# Reshaping a minibinder against FliS

The lone tryptophan of the flagellar secretion chaperone FliS lies among methionines and leucines, on a helical surface bordered by glutamates. An 82-residue minibinder covers this site, mainly with its third and fourth helices.

Target sequence: MATAKPVSTYQTQQVLTRPKEELPLLLYGGAIRFINQSLQAIDKGDKQEAHNSNIRAQDIILELMSTLDMNMEISKSLYSLYEYIQHRLVQGNIAKDKVQLEEARGMLEEMRDTWAEAVKLARKERGVVNE

Starting binder: MFEKLLEALRRIARRAASDDSEEEVYAQADRLEEEIEEALREGYNPEELRMLLLIVRILKKYGRNYFVEFLKEVFAEAREEE

Modelled complex:
């Protein structure tokens, strides 16, 4: 890939210092942005950009899948959900089908919003640090 | 706490597969969502409950046909392990 690993010490440390429970939010957000880029490229008739952006979104879905602890039973259910999203991205890319991409984006948006809410719920109980 | 709520999701998934009314499935999902949120506020199992909440909300929003079929296969395999 990049010669000097684009992993600058600064960027790597930012990722490593975020609370562990917020890492999926970064991945959901990145996938959504690449899907948006792919949708815009379809509107412009730029099939190469549409493909490249879609592949980047697919790579993020694979990253999400790789973060799952498959010893946890619930992770199997989430893995299946990510597989469904991956399938919609693949099929939507082949057909340049905005409807399938929009479905995948909508699912990721709901996942992002739900995960953020769940993190905040746990923190609100502990965020009353006034004791 | 997590195991209790996970079993509730399994029951909802089985009802969705059995052609129970869509309204009954959504009503049970709404109640389960509220219980998960309360358990999160109380500090139970935050990693597992975040994933569980995510699955419940996706089930509610995207209807039973798209995701229930995939979730049925996952939960059917887990049931066979019992």
């Amino acid at each position: 890939m990049a010669t000097a690993k684009p992993v600058s010490t600064y960027q790597t440390q930012q990722v490593l210092t975020r609370p562990k429970e917020e890492l999926p939010l970064l991945l959901y957000g990145g996938a959504i942005r690449f899907i948006n880029q792919s949708l815009q490229a379809i509107d412009k008739g730029d099939k190469q950009e549409a493909h490249n952006s879609n592949i980047r979104a697919q790579d993020i879905i694979l990253e999400l899948m790789s973060t799952l602890d498959m010893n946890m039973e619930i992770s199997k259910s989430l893995y299946s959900l990510y597989e469904y999203i991956q399938h919609r991205l693949v099929q939507g890319n082949i057909a340049k089908d905005k409807v399938q991409l929009e479905e995948a984006r909508g699912m990721l948006e709901e996942m992002r919003d739900t995960w953020a809410e769940a993190v905040k719920l746990a923190r609100k109980e502990r965020g009353v640090v006034n004791e | 706490m997590f195991e209790k709520l996970l079993e509730a999701l399994r029951r909802i998934a089985r009802r969705a597969a059995s052609d129970d009314s869509e309204e009954e499935v959504y009503a049970q999902a709404d109640r389960l969502e509220e219980e998960i949120e309360e358990a999160l506020r109380e500090g139970y199992n935050p990693e597992e409950l975040r994933m569980l909440l995510l699955i419940v909300r996706i089930l509610k929003k995207y209807g039973r046909n798209y995701f229930v079929e995939f979730l049925k296969e996952v939960f059917a395999e887990a049931r066979e392990e019992e």

Every structure and every effect on binding here is a computational prediction rather than a measurement. Each round applies replacements to the best binder so far, called the working design.

## Round 1: Y62H and A78S

With Y62H and A78S installed, the binder is predicted to be far inferior. In helix 3, Y62 lies against target M107 and hydrogen-bonds to the target backbone at G106 and M107, while A78 in helix 4 only grazes target E73. Histidine may be too short for those bonds, but the variant cannot be placed reliably and is dropped.

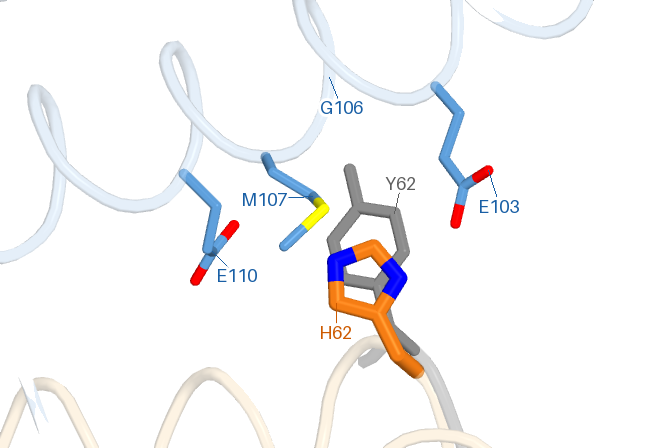
Y62H, overlaid on the earlier pose, with the old side chain gray, the new one orange, and target residues including G106 and M107 blue. The close-ups each come from a single predicted structure, whose polar contacts are dashed; some don't hold up in repeat predictions, and the text doesn't count them.

## Round 2: L54Q, I58L and F70M

Versus the working design, the L54Q, I58L and F70M variant is expected to bind far worse. L54 and I58 in helix 3 cover target L81, M107, M111 and W115, while F70 in helix 4 meets target Y84. The variant lacks a dependable binding mode, so blame cannot be assigned, and nothing is kept.

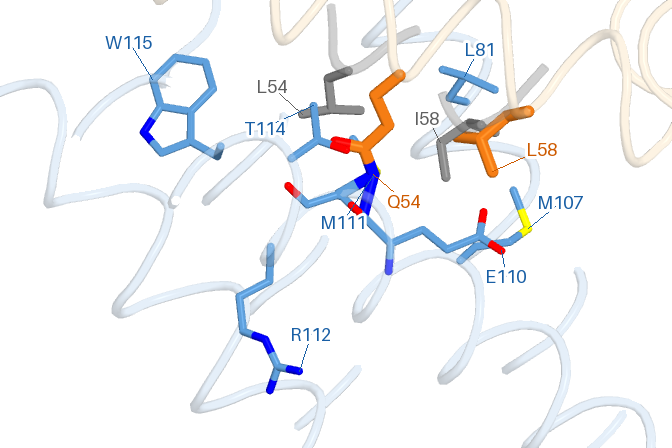
L54Q and I58L beside target L81, M107, M111 and W115.

## Round 3: I55L and F75R

I55L with F75R is likely a large setback and is discarded. I55 in helix 3 nestles against target I74, S77 and L78, and F75 in helix 4 also touches S77. Altered branching or added charge could spoil this fit, although the new contacts are uncertain.

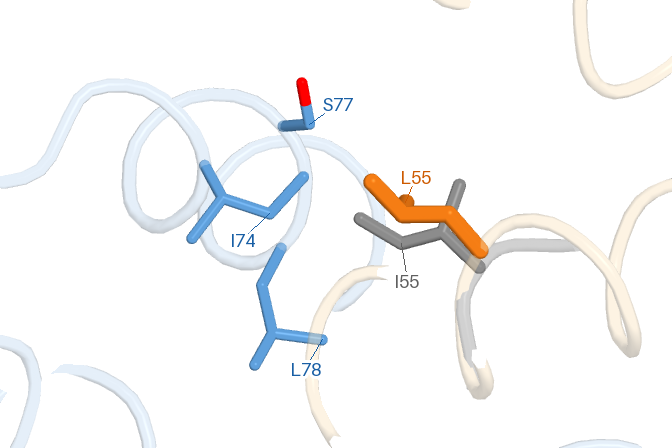
I55L, overlaid on the earlier pose, near target I74, S77 and L78.

## Round 4: L40M and F70W

After L40M and F70W, the binder is predicted to hold the target far more loosely. L40 in helix 2 rests on target A118 and L121, and F70 on target Y84. Tryptophan may be too bulky, but no trustworthy complex emerges to check this. The starting binder stays.

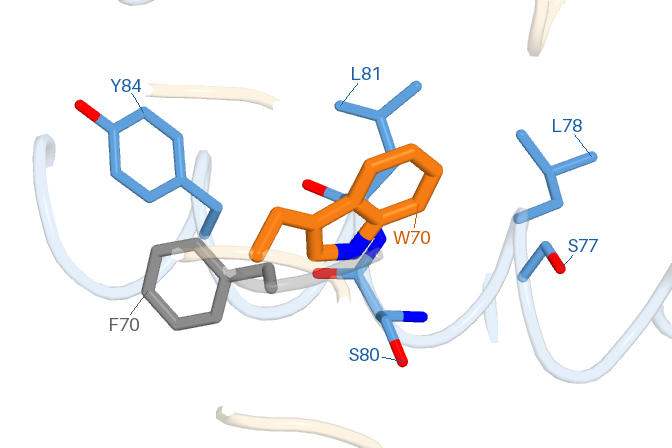
F70W, overlaid on the earlier pose, near target S77, L81 and Y84.

## Round 5: R50I and L54I

Carrying R50I and L54I, the modelled complex appears more stable, and this becomes the working design. In helix 3, I50 keeps arginine's contacts with target W115 and A118 but loses V119. I54, like leucine, meets target M111, T114 and W115. Removing a charge beside the tryptophan plausibly suits this nonpolar patch, though neither replacement is tested alone.

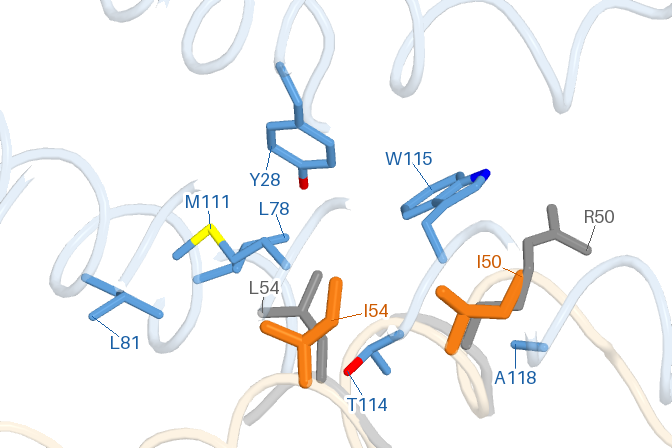
R50I and L54I with target M111, T114, W115 and A118.

## Round 6: F70M and V74Y

With F70M and V74Y installed, the binder is predicted to be roughly equivalent, and neither is kept. In helix 4, position 70 loses its contact, by now with target L81. Y74 trades valine's contact with target S77 for E73 and K76, hydrogen-bonding to the E73 backbone. Gain and loss may cancel.

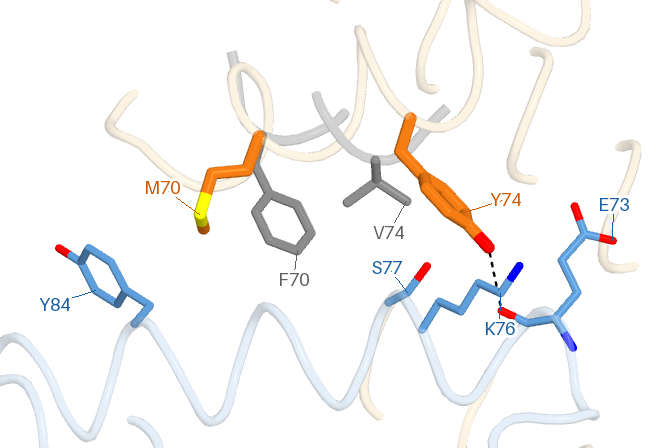
V74Y and F70M near target E73, K76 and Y84, with the old binder overlaid on the new pose.

## Round 7: L9F and Y66K

Versus the working design, L9F with Y66K is computed to bind better, and both carry forward. Y66 in helix 4 only brushes target Y84 and E103, whereas K66 hydrogen-bonds to the former and forms a salt bridge with the latter. This charge pairing is an attractive explanation, but F9 in helix 1, newly skimming target S77, may contribute too.

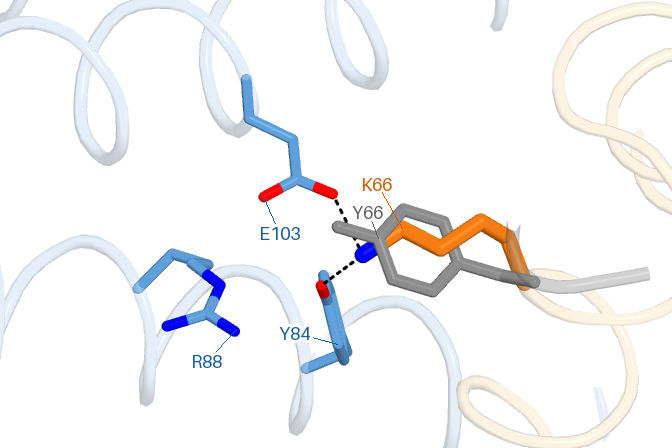
Y66K with target Y84, R88 and E103.

## Round 8: E69D and F70W

E69D with F70W is likely a setback, so the working design stands. In helix 4, the shorter D69 loses glutamate's contact with target Y84. W70 retains phenylalanine's current partners, target L81, Y84 and M107, but binder L71 parts from target S77. Either lost reach or extra bulk could be responsible.

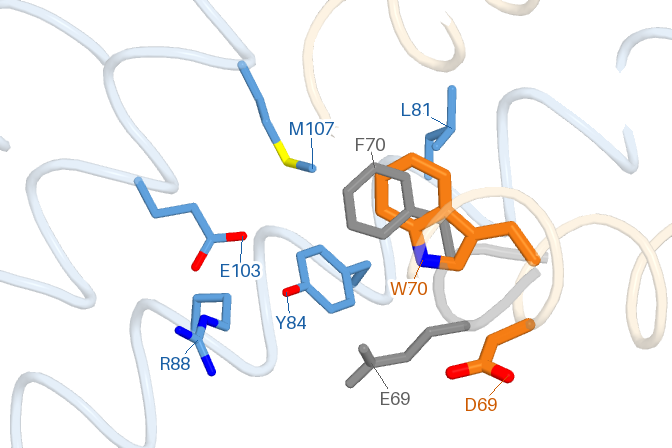
F70W and E69D near target L81, Y84 and M107.

## Round 9: L71M, E77F and E81L

After L71M, E77F and E81L, the binder is expected to hold on about as tightly, and none is adopted. M71 in helix 4 touches target S77 and L81 just as leucine does. Binder E77 scarcely reaches target K76, and neither its replacement nor the new loop leucine steadily engages the target, which may explain the indifference.

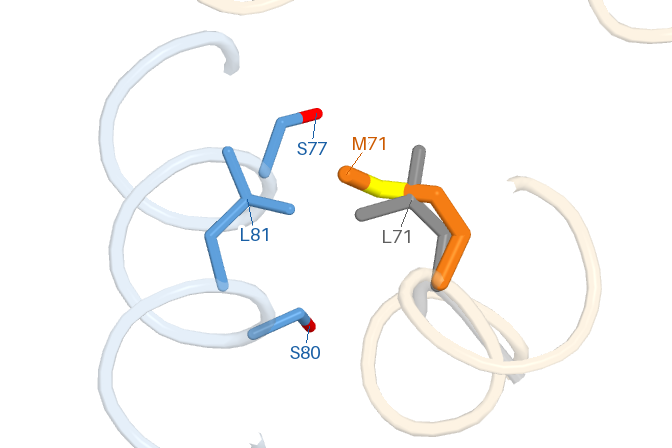
L71M beside target S77, S80 and L81.

## Round 10: L40F and I58V

Carrying L40F and I58V, the predicted complex appears far less stable, and the pair is dropped. F40 adds target A122 to leucine's contacts, but its helix 2 neighbours E37 and R41 lose target L121. The smaller V58 keeps target L81 and loses E110. Phenylalanine may prop its helix away, or valine may leave a gap.

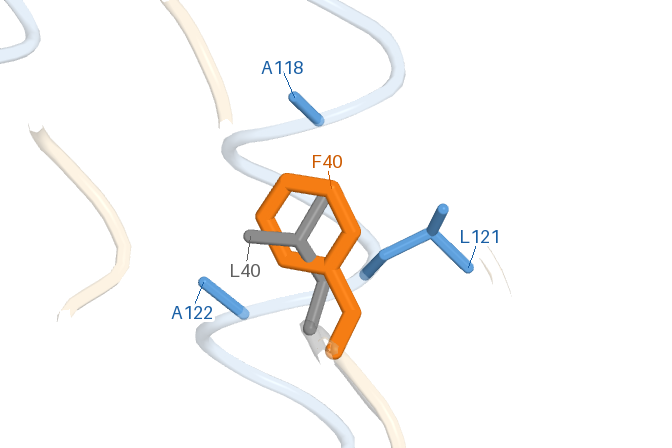
L40F against target A118, L121 and A122.

## Round 11: E37D, R57Y and V74R

With E37D, R57Y and V74R installed, the binder is predicted to be far inferior and is set aside. Beforehand, E37 touches target L121, V74 touches target K76, and R57 in helix 3 hydrogen-bonds to target T114 and pairs with E117. Tyrosine cannot preserve that salt bridge, and R74 might repel target K76, but without a reliable complex these explanations are tentative.

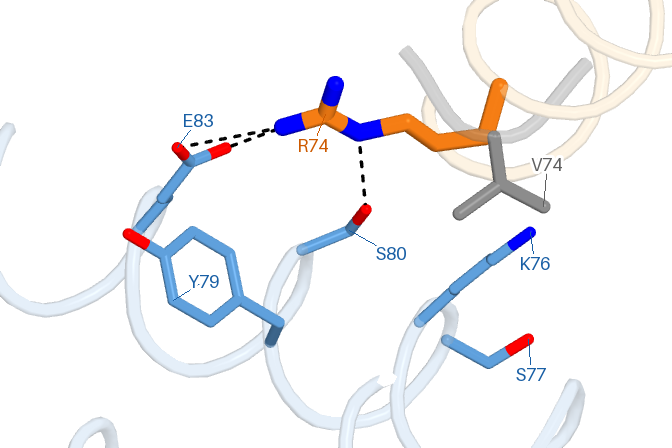
V74R near target K76, S80 and E83.

## Round 12: E47D, R64G and F70M

Versus the working design, the E47D, R64G and F70M variant is predicted to bind better and takes its place. Positions 47 (helix 3) and 64 (helix 4) have no lasting target contact before or after. Flexible M70 keeps target L81, Y84 and M107, while binder I58 regains M107. The helices may settle more snugly, but the contacts do not clearly explain the gain.

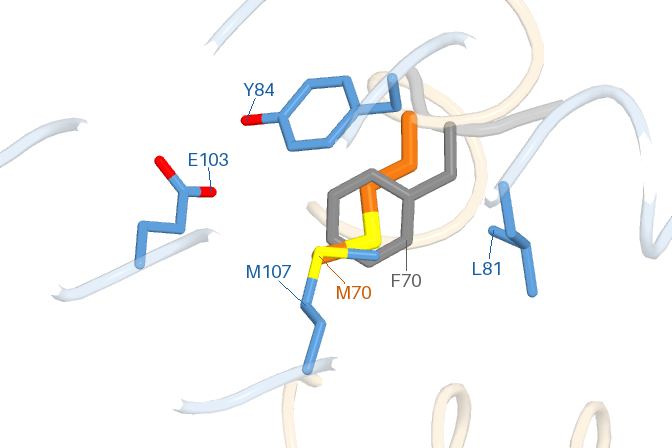
F70M among target L81, Y84 and M107.

## Round 13: M51P and I54Q

M51P with I54Q is likely a wash and is not retained. P51 keeps target I74 but loses M72 and L78. Q54 loses target W115 while hydrogen-bonding to target Y28 and the M111 backbone. Those bonds may offset the lost packing, and proline is often tolerated near a helix's start.

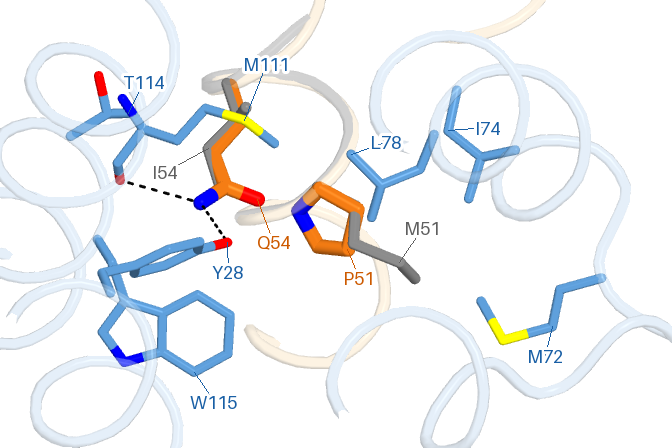
I54Q and M51P with target Y28, I74, M111 and W115.

## Round 14: R10K and D19G

After R10K and D19G, the modelled binder holds on about as tightly, leaving the working design unchanged. K10 in helix 1 preserves arginine's salt bridge to target E73, and loop position 19 makes no steady target contact either way.

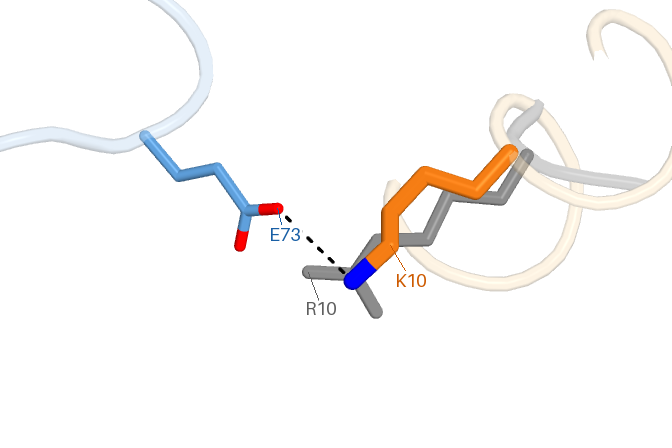
R10K beside target E73.

## Round 15: I58N and M70V

Carrying I58N and M70V, the computed complex appears far less stable, and both are rejected. N58 keeps target L81 but loses M107, E110 and M111, while V70 retains only target Y84. Binder Y62 also loses its hydrogen bond to the target backbone. A polar residue and a shorter one probably leave this hydrophobic patch poorly covered.

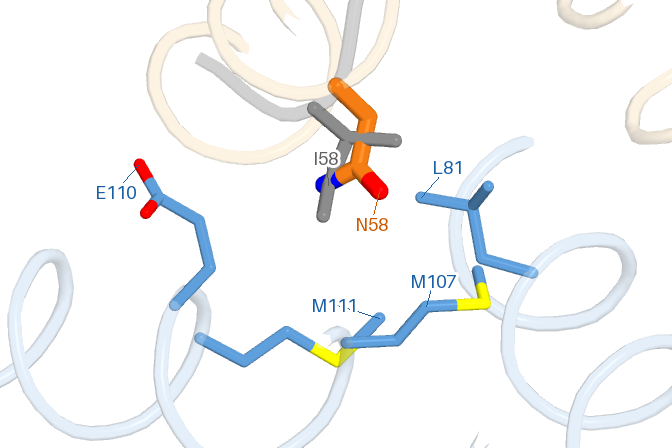
I58N with target L81, M107, E110 and M111.

## Round 16: R10K and I36V

With R10K and I36V installed, the binder is expected to be about equivalent, and the working design stays. K10 again pairs with target E73, suggesting that either positive side chain serves. Position 36 in helix 2 has no persistent target contact with either residue.

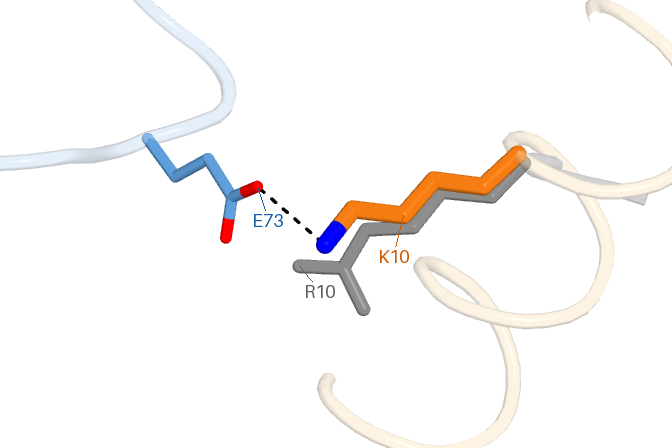
R10K with target E73.

## What FliS wants from a binder

The best design comes from round 12 and carries L9F, E47D, R50I, L54I, R64G, Y66K and F70M. It is predicted to bind far better than the start, with a confidently modelled interface.

Final binder: MFEKLLEAFRRIARRAASDDSEEEVYAQADRLEEEIEEALREGYNPDELIMLLIIVRILKKYGGNKFVEMLKEVFAEAREEE

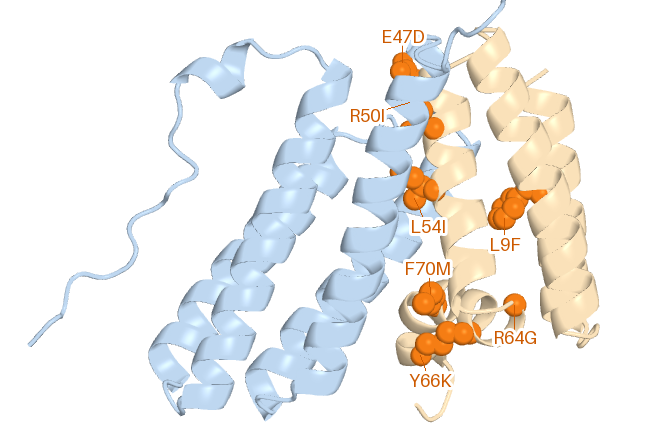
The final complex, with the target pale blue, the binder pale orange and side chains that differ from the start as orange spheres.

The predictions favor a nonpolar stripe along binder helix 3, where I50, M51, I54, I55 and I58 cover target I74, L78, L81, M111 and W115. Binder L40 and M70 extend that surface, and Y62 bonds to the target backbone. Around it, they favor positive side chains at binder positions 10, 57, 61 and 66, facing target E73, E117, E110 and E103 respectively.

Position 10 accepts lysine, and positions 51 and 54 tolerate proline and glutamine together. The predictions argue against replacing I58 or placing tryptophan at 70, since every such variant fares worse. They also caution against disturbing L40, I55, R57 or Y62. All these replacements come with others, so each warning remains an inference.